# Designing a nanobody against a MobA-like NTP transferase domain

An aspartate on one of the target's loops draws a crowd: the starting nanobody meets it with hydrogen bonds, packing and a salt bridge. The target is a MobA-like NTP transferase domain-containing protein from Actinomycetes. Every structure and binding outcome here comes from computer modelling, and none has been measured.

Target: MPLPPLDLGAIILAGGTAARMGGVDKASIELHGRTLLTHTLDAVIDAGEVVVLGDWVATDRPVTFTREDPHHGGPVAGLLTGLDAFARSPRLVVVLAVDMPNVSMASLARLRAAVAERDGAVLCDLSGRRQLAMVLRADRLRAVRPAYGEEHGMPLHRLLDGLDLVDVPALGAEARDIDSWADLRDLAGPD

Starting nanobody: QVQLVESGGGLVQVGGSLRLSCVVSGSIFSRAQVGWYRQAPGKRREMVADISDDDNIKYAGSVKGRFTISRDNAKKTSYLQMNNVKPEDTGVYYCRLVDWYEYWGQGTQVTVSS

Here is the predicted structure of the unmutated complex.
């Protein structure tokens, strides 16, 4: 029997050594007793394959770890590296940064529903800025793929402006990311 | 809102050294690719060096071995150490930050004199 089509894949942007905070890899920092990577993996539990852009760490589910081509870096390069690492091409791909731990399975369900007949959906903060939390049609993403090497240093908007994306307003702290210990304390709240 | 402020430019003698700094506010720094670009009079803005969130570094051929890019995520700062400078290094140096969007500083002038 042929393998069934992959409906949903996930690309998690965890970062490498540069993503460290105080000598601790950002993916391994804990919020509410669970690592940031664990939070993001929980959000994508429905994904048939998960690719993490970052250094290998032990996980509770099968995950493909990969790294950017050292000569072609940046956010588009990372996204395309992740897309290329799937064993089977998904219909939809979640793209999620590890430092947005309040993006949940419910958050992604809202994004998936918003895709409808469009090319994708992207989470937006209160000011309308697009965030690294989105669901894209993989075939449409491939259609706007730049020539090899052109992805170096390309901002995501330059690639994704070619797609018909719907903006989905964030609820609560969904758009909050972690870039400092103060951010982490703010999200942890009093307990 | 995101702001990038370059500093450290100025006059430097051929063969000398200069260190540029770029301080970033209002954006997530640790996930971004950071770069330095330069523009000489009458020329296009060109990449000098960049460093990804994965610490992958790329240099323009003309500066490799002489310039060093680095980043300090705790200070949200990128550095460009310019050693053994040449007259062709003269220009306005711009800091660039890239994630969803790209952001540019206002630039800092570097002038190499003989």
């Amino acid at each position: 029997m042929p393998l069934p089509p992959l409906d949903l894949g996930a690309i998690i942007l965890a970062g490498g050594t540069a993503a460290r905070m105080g000598g601790v890899d950002k993916a391994s920092i804990e919020l509410h007793g669970r690592t940031l990577l664990t939070h993001t993996l929980d959000a994508v539990i429905d994904a048939g394959e998960v690719v993490v852009l970052g250094d290998w760490v032990a996980t509770d589910r099968p995950v493909t770890f990969t790294r950017e081509d050292p000569h072609h870096g940046g956010p588009v390069a990372g996204l395309l590296t992740g897309l290329d690492a799937f064993a089977r091409s998904p219909r939809l791909v979640v793209v999620l940064a590890v430092d947005m731990p309040n993006v949940s399975m419910a958050s992604l369900a809202r994004l998936r529903a918003a895709v409808a007949e469009r090319d994708g959906a992207v989470l937006c903060d209160l000011s309308g800025r697009r965030q690294l939390a989105m669901v894209l049609r993989a075939d449409r993403l491939r259609a706007v793929r730049p020539a090899y090497g052109e992805e170096h240093g390309m901002p995501l908007h330059r690639l994704l402006d070619g797609l018909d994306l719907v903006d989905v307003p964030a609820l609560g702290a969904e758009a909050r990311d972690i870039d400092s210990w103060a951010d982490l304390r703010d999200l942890a709240g009093p307990d | 809102q995101v702001q990038l402020v370059e500093s450290g430019g100025g006059l430097v003698q051929v063969g000398g050294s200069l260190r540029l700094s770029c301080v970033v506010s209002g954006s997530i720094f640790s996930r971004a690719q950071v770069g330095w670009y330069r523009q000489a009079p009458g020329k296009r803005r060109e990449m000098v060096a960049d460093i990804s969130d994965d610490d992958n570094i790329k240099y323009a051929g003309s500066v490799k071995g002489r310039f060093t890019i680095s980043r300090d995520n705790a200070k949200k700062t990128s550095y460009l150490q310019m050693n053994n400078v040449k007259p062709e290094d003269t220009g306005v140096y711009y800091c660039r930050l890239v994630d969803w969007y790209e952001y540019w500083g206002q630039g800092t002038q570097v002038t190499v004199s003989s």

Numbering is sequential along each chain, without an antibody scheme. The aspartate is the target's D179, which faces the nanobody's CDR1. CDR2 lies near the target's R67 and P70, while CDR3 runs between the R129–L132 loop and the helix carrying L156. Each variant is compared with its parent, the best design so far.

## Q33->K and W100->Y

What happens with a new charge in CDR1 and a smaller ring in CDR3? Computed binding falls sharply, and the parent stays. Q33 lies against the target's G74, while W100 fills a largely hydrophobic pocket including the target's L132, M134, L156 and L160. The variant has no reliable pose, so the cause is unclear.

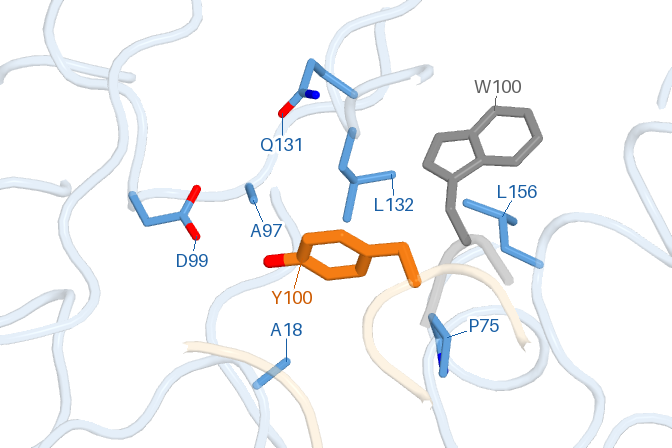
W100->Y near the target's Q131, L132 and L156, with the old side chain gray, the new one orange and target residues blue. Each close-up shows one of several predicted models, with close polar atoms joined by dashes; only those that persist from model to model count as bonds in the text.

## S27->K and D50->N

What about adding a lysine to CDR1 and neutralizing an acid in CDR2? The variant is far less likely to bind, by the model, and is dropped. S27 only grazes the target's D179, whereas D50 hydrogen-bonds to its H152. Asparagine might weaken that bond, but the model cannot place this variant with confidence.

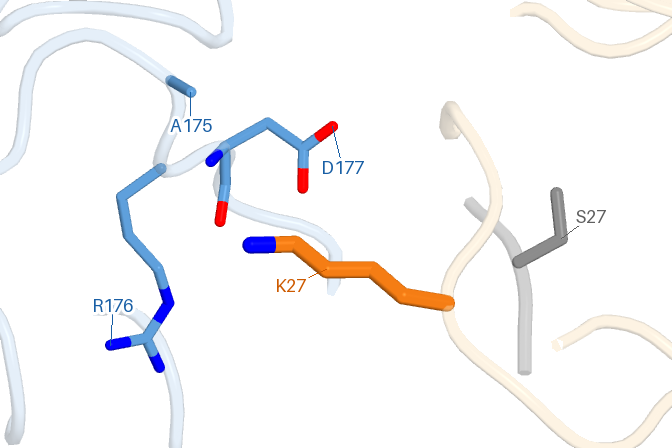
S27->K laid onto the earlier pose, beside the target's A175, R176 and D177.

## W100->D and E102->T

Can CDR3's acidic side chain move from position 102 to 100? This variant badly underperforms in silico and is set aside. It gives up both the pocket-filling tryptophan and E102's salt bridge to the target's R158. Burying an aspartate among leucines is probably costly, though no dependable pose confirms it.

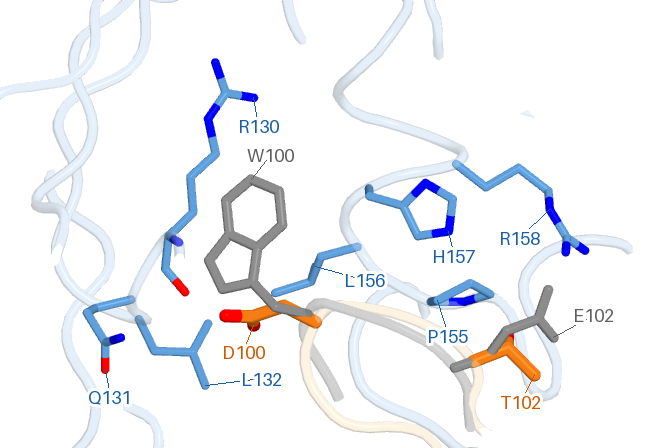
W100->D and E102->T laid onto the earlier pose, near the target's R130, L156 and R158.

## D55->V and W100->Y

How does tyrosine 100 fare alongside a valine in CDR2? The modelled interaction gets stronger, and this variant becomes the parent. Y100 loses tryptophan's contacts with the target's V122, Q131 and L132, but hydrogen-bonds to R130 and keeps the backbone bonds to L156 and H157. V55 gives up aspartate's bond to the target's T17, while the nanobody's S30, S52 and D54 gain hydrogen bonds.

Neither mutation can take sole credit. Still, tyrosine can evidently fit, which casts suspicion on Q33->K in the first variant.

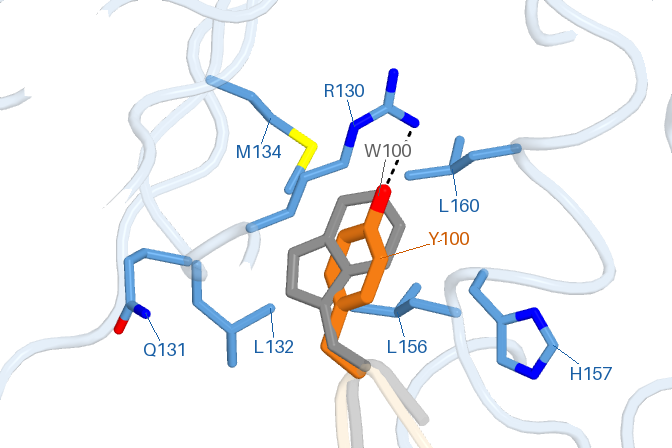
W100->Y among the target's R130, M134, L156 and H157.

## I28->K and Y100->M

What if CDR1 gains a lysine and position 100 loses its ring? Computed binding goes up, so both mutations are carried forward. I28 rested on the target's D177 and D179; K28 stays against D177 and hydrogen-bonds to Q131. M100 no longer bonds to the target's R130 or touches M134, but still packs against R130, L156, H157 and L160. A positive charge plausibly suits the acidic patch and a flexible hydrophobic chain the pocket, though their shares are unknown.

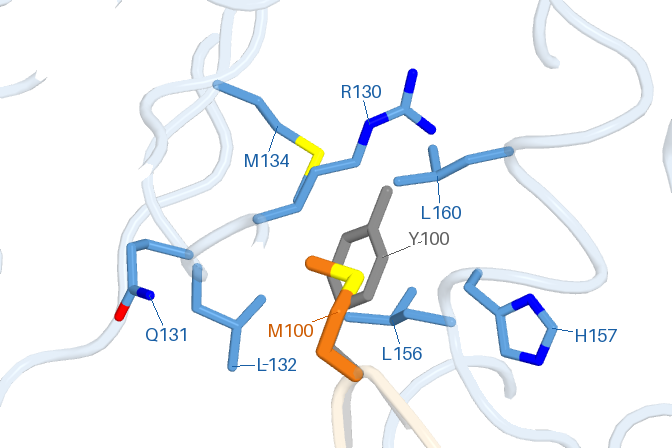
Y100->M among the target's R130, L156, H157 and L160.

## F29->Y and Y101->E

Is there room for a hydroxyl in CDR1 and another acid in CDR3? The pair is expected to hurt greatly and is discarded. F29 bonds to the target's D179 through its backbone, while Y101 lies against R129 and H157 and bonds to the backbone of R130. Glutamate may be a poor substitute for that broad ring, but the new pose is too uncertain to tell.

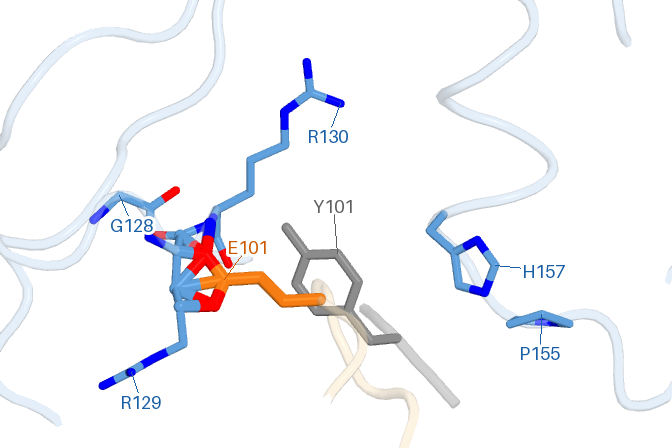
Y101->E near the target's R129, R130 and H157.

## S27->V and S30->V

Do these CDR1 serines need their hydroxyls? Computed binding hardly moves, and the parent stays. Position 27 remains peripheral. V30 loses serine's side-chain bonds to the target's K26 and D179, but packs against both, along with A19 and M21. It also keeps the backbone bond to D179, and the new packing may offset what is lost.

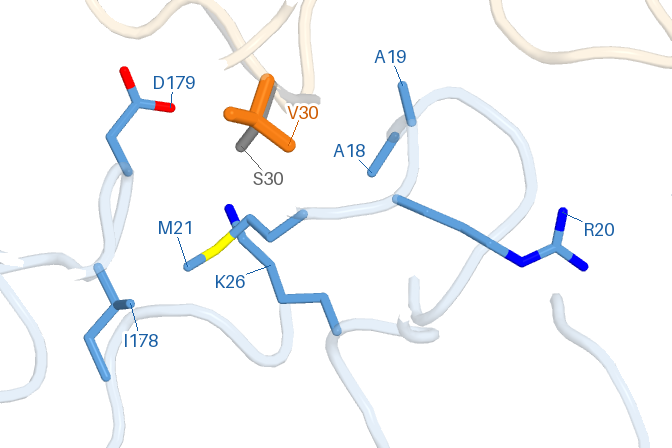
S30->V beside the target's A19, M21, K26 and D179.

## S52->G and D53->N

What follows from trimming a serine and removing a charge in CDR2? The variant ties with its parent in silico and is not adopted. Position 52 has little contact either way. D53 pairs with the target's R67 but sits near its acidic E68, whereas N53 makes a backbone bond with A18. Attraction and repulsion may be lost together.

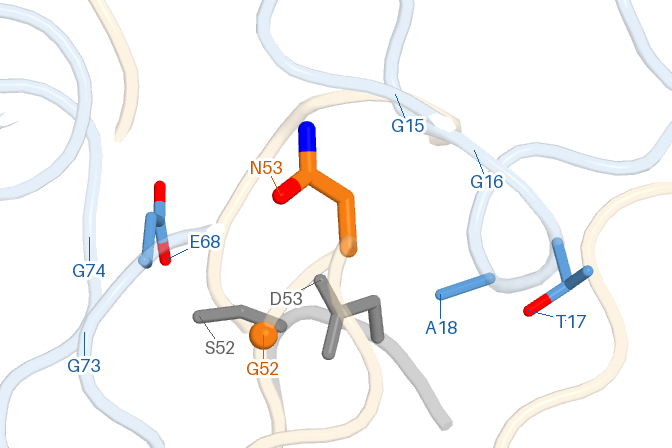
D53->N and S52->G near the target's G16, A18 and E68.

## S27->T and S30->L

Will threonine and the bulkier leucine do in CDR1? The modelled interaction is about as strong as before, so the parent remains. T27 just brushes the target's D179. Like valine, L30 trades side-chain hydrogen bonds for packing against the target's A19, M21, K26 and D179, while its backbone bond persists.

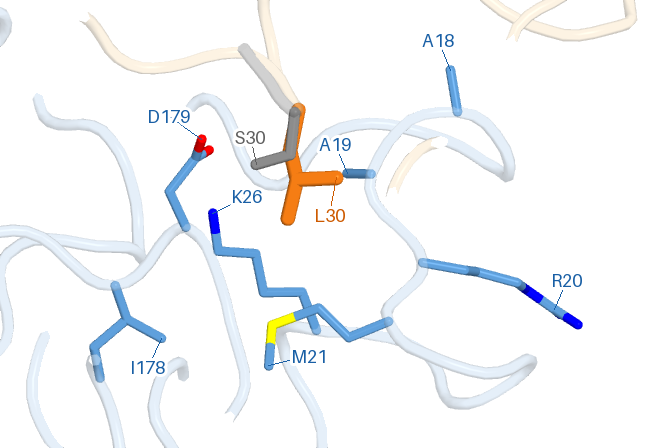
S30->L beside the target's A19, M21, K26 and D179.

## F29->K and M100->Y

What does a further CDR1 lysine do when tyrosine returns to CDR3? The modelled interaction gets much weaker, and neither mutation is kept. Y100 recovers its earlier contacts. K29 pairs with the target's D177 and bonds to Q131, but the nanobody loses K28's bond to Q131 and both the F29 backbone bond and the K76 salt bridge to D179. The new lysine may displace its neighbours, although the return to tyrosine could contribute.

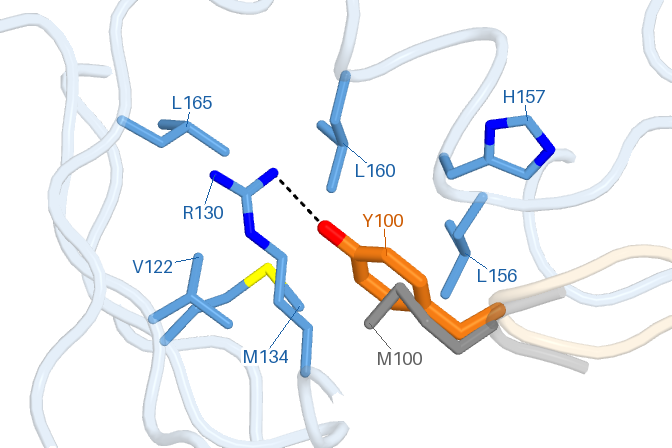
M100->Y among the target's R130, M134, L156 and L160.

## R96->Y and Y101->G

Can CDR3 gain a tyrosine in one place and lose one in another? By the model, binding becomes far less likely, and the parent stands. The mutations remove R96, which bonds to the backbone of the target's G153, and Y101's entire side chain. Glycine may also loosen the loop, but no trustworthy pose is available to check.

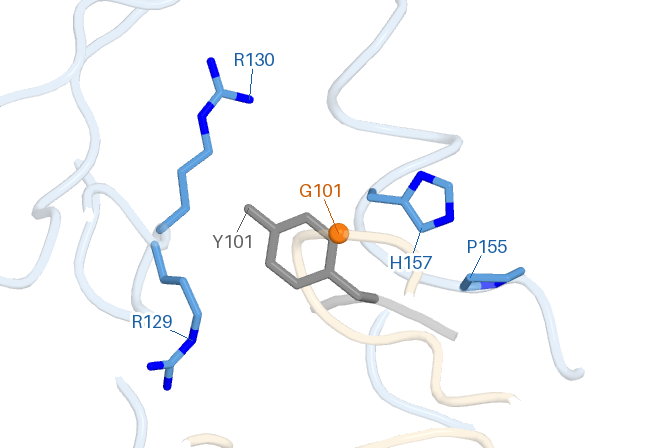
Y101->G near the target's R129, R130 and H157.

## R31->K and N56->V

How about exchanging one base for another in CDR1, with a valine in CDR2? Computed binding goes down, so the variant is dropped. K31 keeps the salt bridges to the target's D99 and D177, but lacks arginine's packing against A97 and L132. V56 packs along the target's P70–G73 stretch without asparagine's bond to the P70 backbone. CDR1's backbone bonds to D179 also disappear, suggesting that charge alone does not seat this loop.

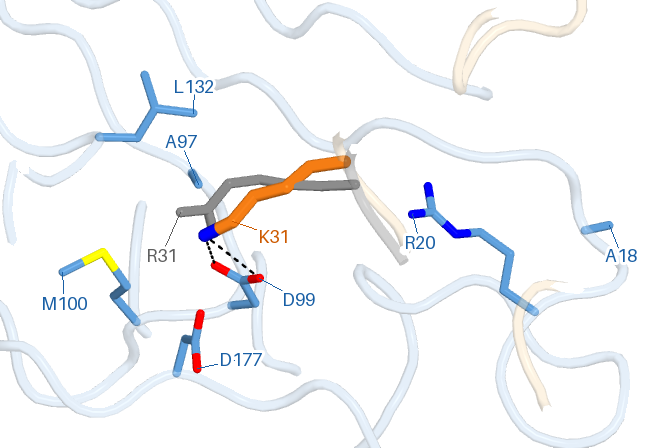
R31->K near the target's A97, D99, L132 and D177.

## N56->D and Y101->D

Does this surface welcome new aspartates in CDR2 and CDR3? The variant underperforms by a wide margin in silico and is left behind. D56 loses the bond to the target's P70 and sits near the like-charged E68. D101 still touches the target's H157, but no longer R129 or R130. Repulsion and lost packing could both matter.

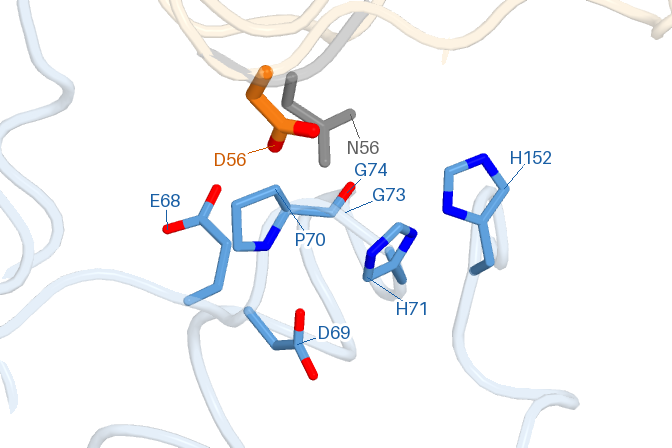
N56->D near the target's E68, P70 and G73.

## D54->E and V55->G

What comes of lengthening a CDR2 acid and stripping its neighbour's side chain? Computed binding is essentially unchanged, and the parent is retained. E54 preserves the salt bridge to the target's R67 and bonds to the E68 backbone, but also approaches E68's charge, so the effects may cancel. Position 55 has only glancing contacts either way.

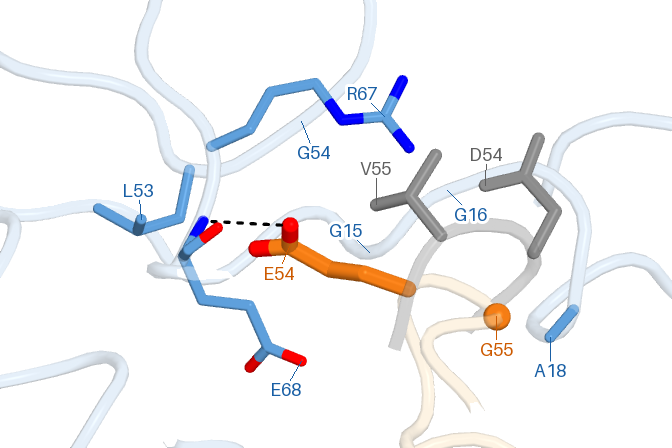
D54->E and V55->G near the target's A18, R67 and E68, with the old nanobody laid onto the new pose.

## K28->R and S30->L

How do arginine and leucine work together in CDR1? They are expected neither to help nor to hurt, so the parent stays. R28 keeps the bond to the target's Q131, adding one to the A175 backbone and a salt bridge to D177. L30 again replaces polar contacts with packing. The extra bonds bring no evident net gain.

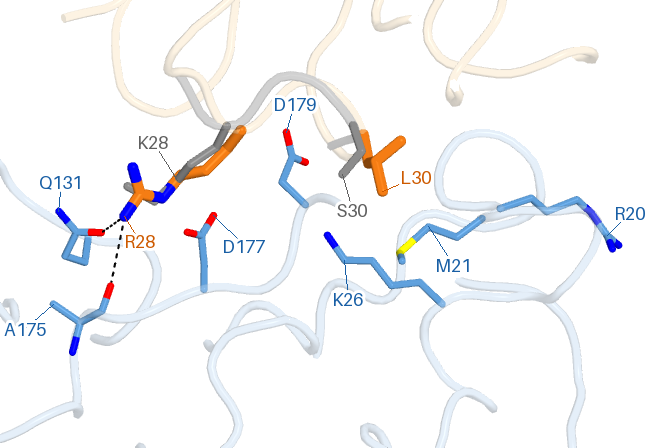
S30->L and K28->R near the target's K26, Q131, D177 and D179.

## Y101->T and Y103->W

What if CDR3's tyrosines change in opposite directions, one smaller and one larger? Computed binding drops steeply, and the variant is not kept. T101 touches only the target's H157, while W103 has no stable contact in place of tyrosine's bond to R129. Neither now holds the target's R129–R130 loop, and the nanobody's M100 loses its packing against H157, which may explain the drop.

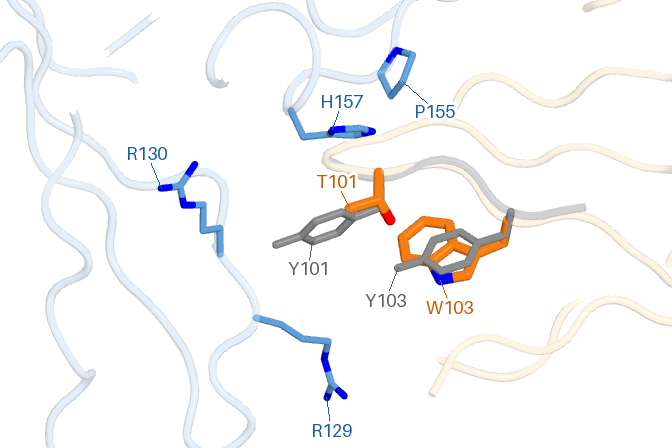
Y101->T and Y103->W near the target's R129, R130 and H157.

## K28->R and V55->W

Does arginine 28 behave differently with a large ring in CDR2? The variant is about as likely to bind as its parent, by the model, and does not replace it. R28 repeats its bonds to the target's Q131, A175 and D177. W55 merely skims the target's R20, so its bulk apparently finds nothing to fill.

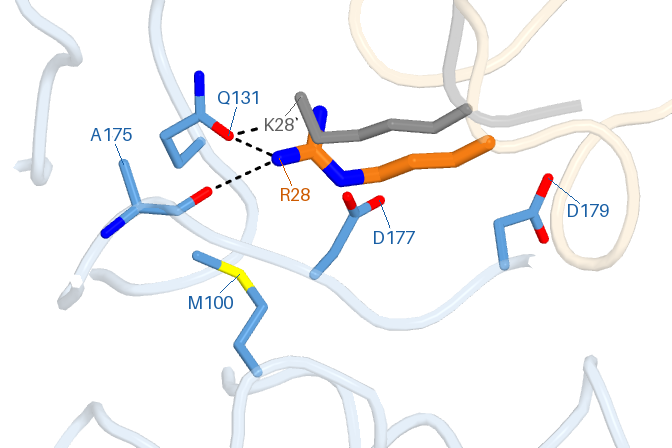
K28->R beside the target's Q131, A175 and D177.

## S30->N and Y103->V

What about an amide in CDR1 and a valine at the end of CDR3? The modelled interaction holds steady, and the parent stays. N30 packs against the target's K26 and D179 and keeps the backbone bond, while V103 loses contact with R129. That contact seems dispensable, pointing to Y101->T as the likelier problem when both tyrosines changed.

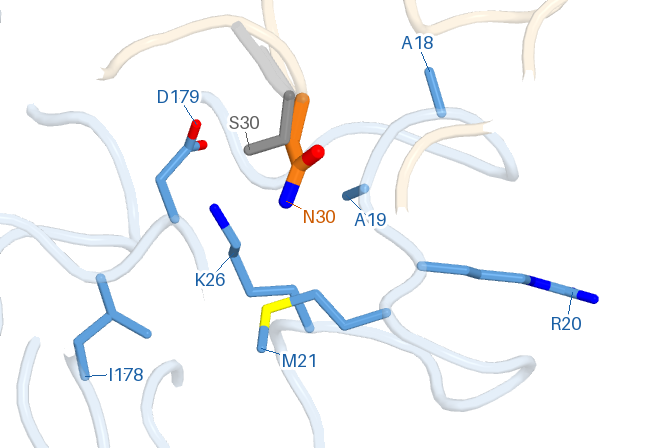
S30->N beside the target's A19, K26 and D179.

## The resulting design

The best design overall carries I28->K, D55->V and W100->M. It far outperforms the starting nanobody in silico, and its interface is predicted with confidence.

Final nanobody: QVQLVESGGGLVQVGGSLRLSCVVSGSKFSRAQVGWYRQAPGKRREMVADISDDVNIKYAGSVKGRFTISRDNAKKTSYLQMNNVKPEDTGVYYCRLVDMYEYWGQGTQVTVSS

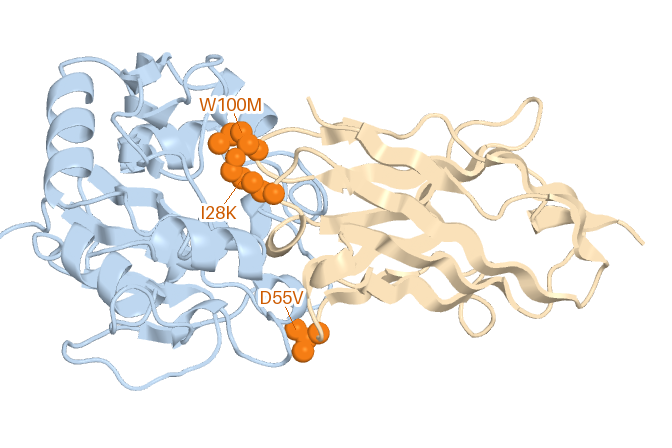
The final complex, with the target pale blue, the nanobody pale orange and the side chains that differ from the start as orange spheres.

## What does this target want from a binder?

In CDR3, the predictions favor a hydrophobic side chain at position 100, against the target's L156, H157 and L160 and secured by backbone hydrogen bonds. Methionine serves in the best design, and aromatic rings also fit. They also favor tyrosine at 101, against the target's R129 and H157: every variant replacing it does much worse in silico, though always with a second mutation.

In CDR1, they favor lysine or arginine at 28 beside the target's Q131 and D177, arginine at 31 for both salt bridges and packing, and intact backbone bonds from 29 and 30 to the target's D179. Nanobody positions 27, 30 and 52–55 tolerate varied side chains, and 103 accepts valine.

With less certainty, because the mutations come in pairs, the predictions favor keeping the nanobody's F29, Q33, D50, N56 and R96. They argue against acids at 100 or 101, an acid at 56 near the target's E68, and a further lysine at 29, whose new salt bridge comes with the loss of established contacts.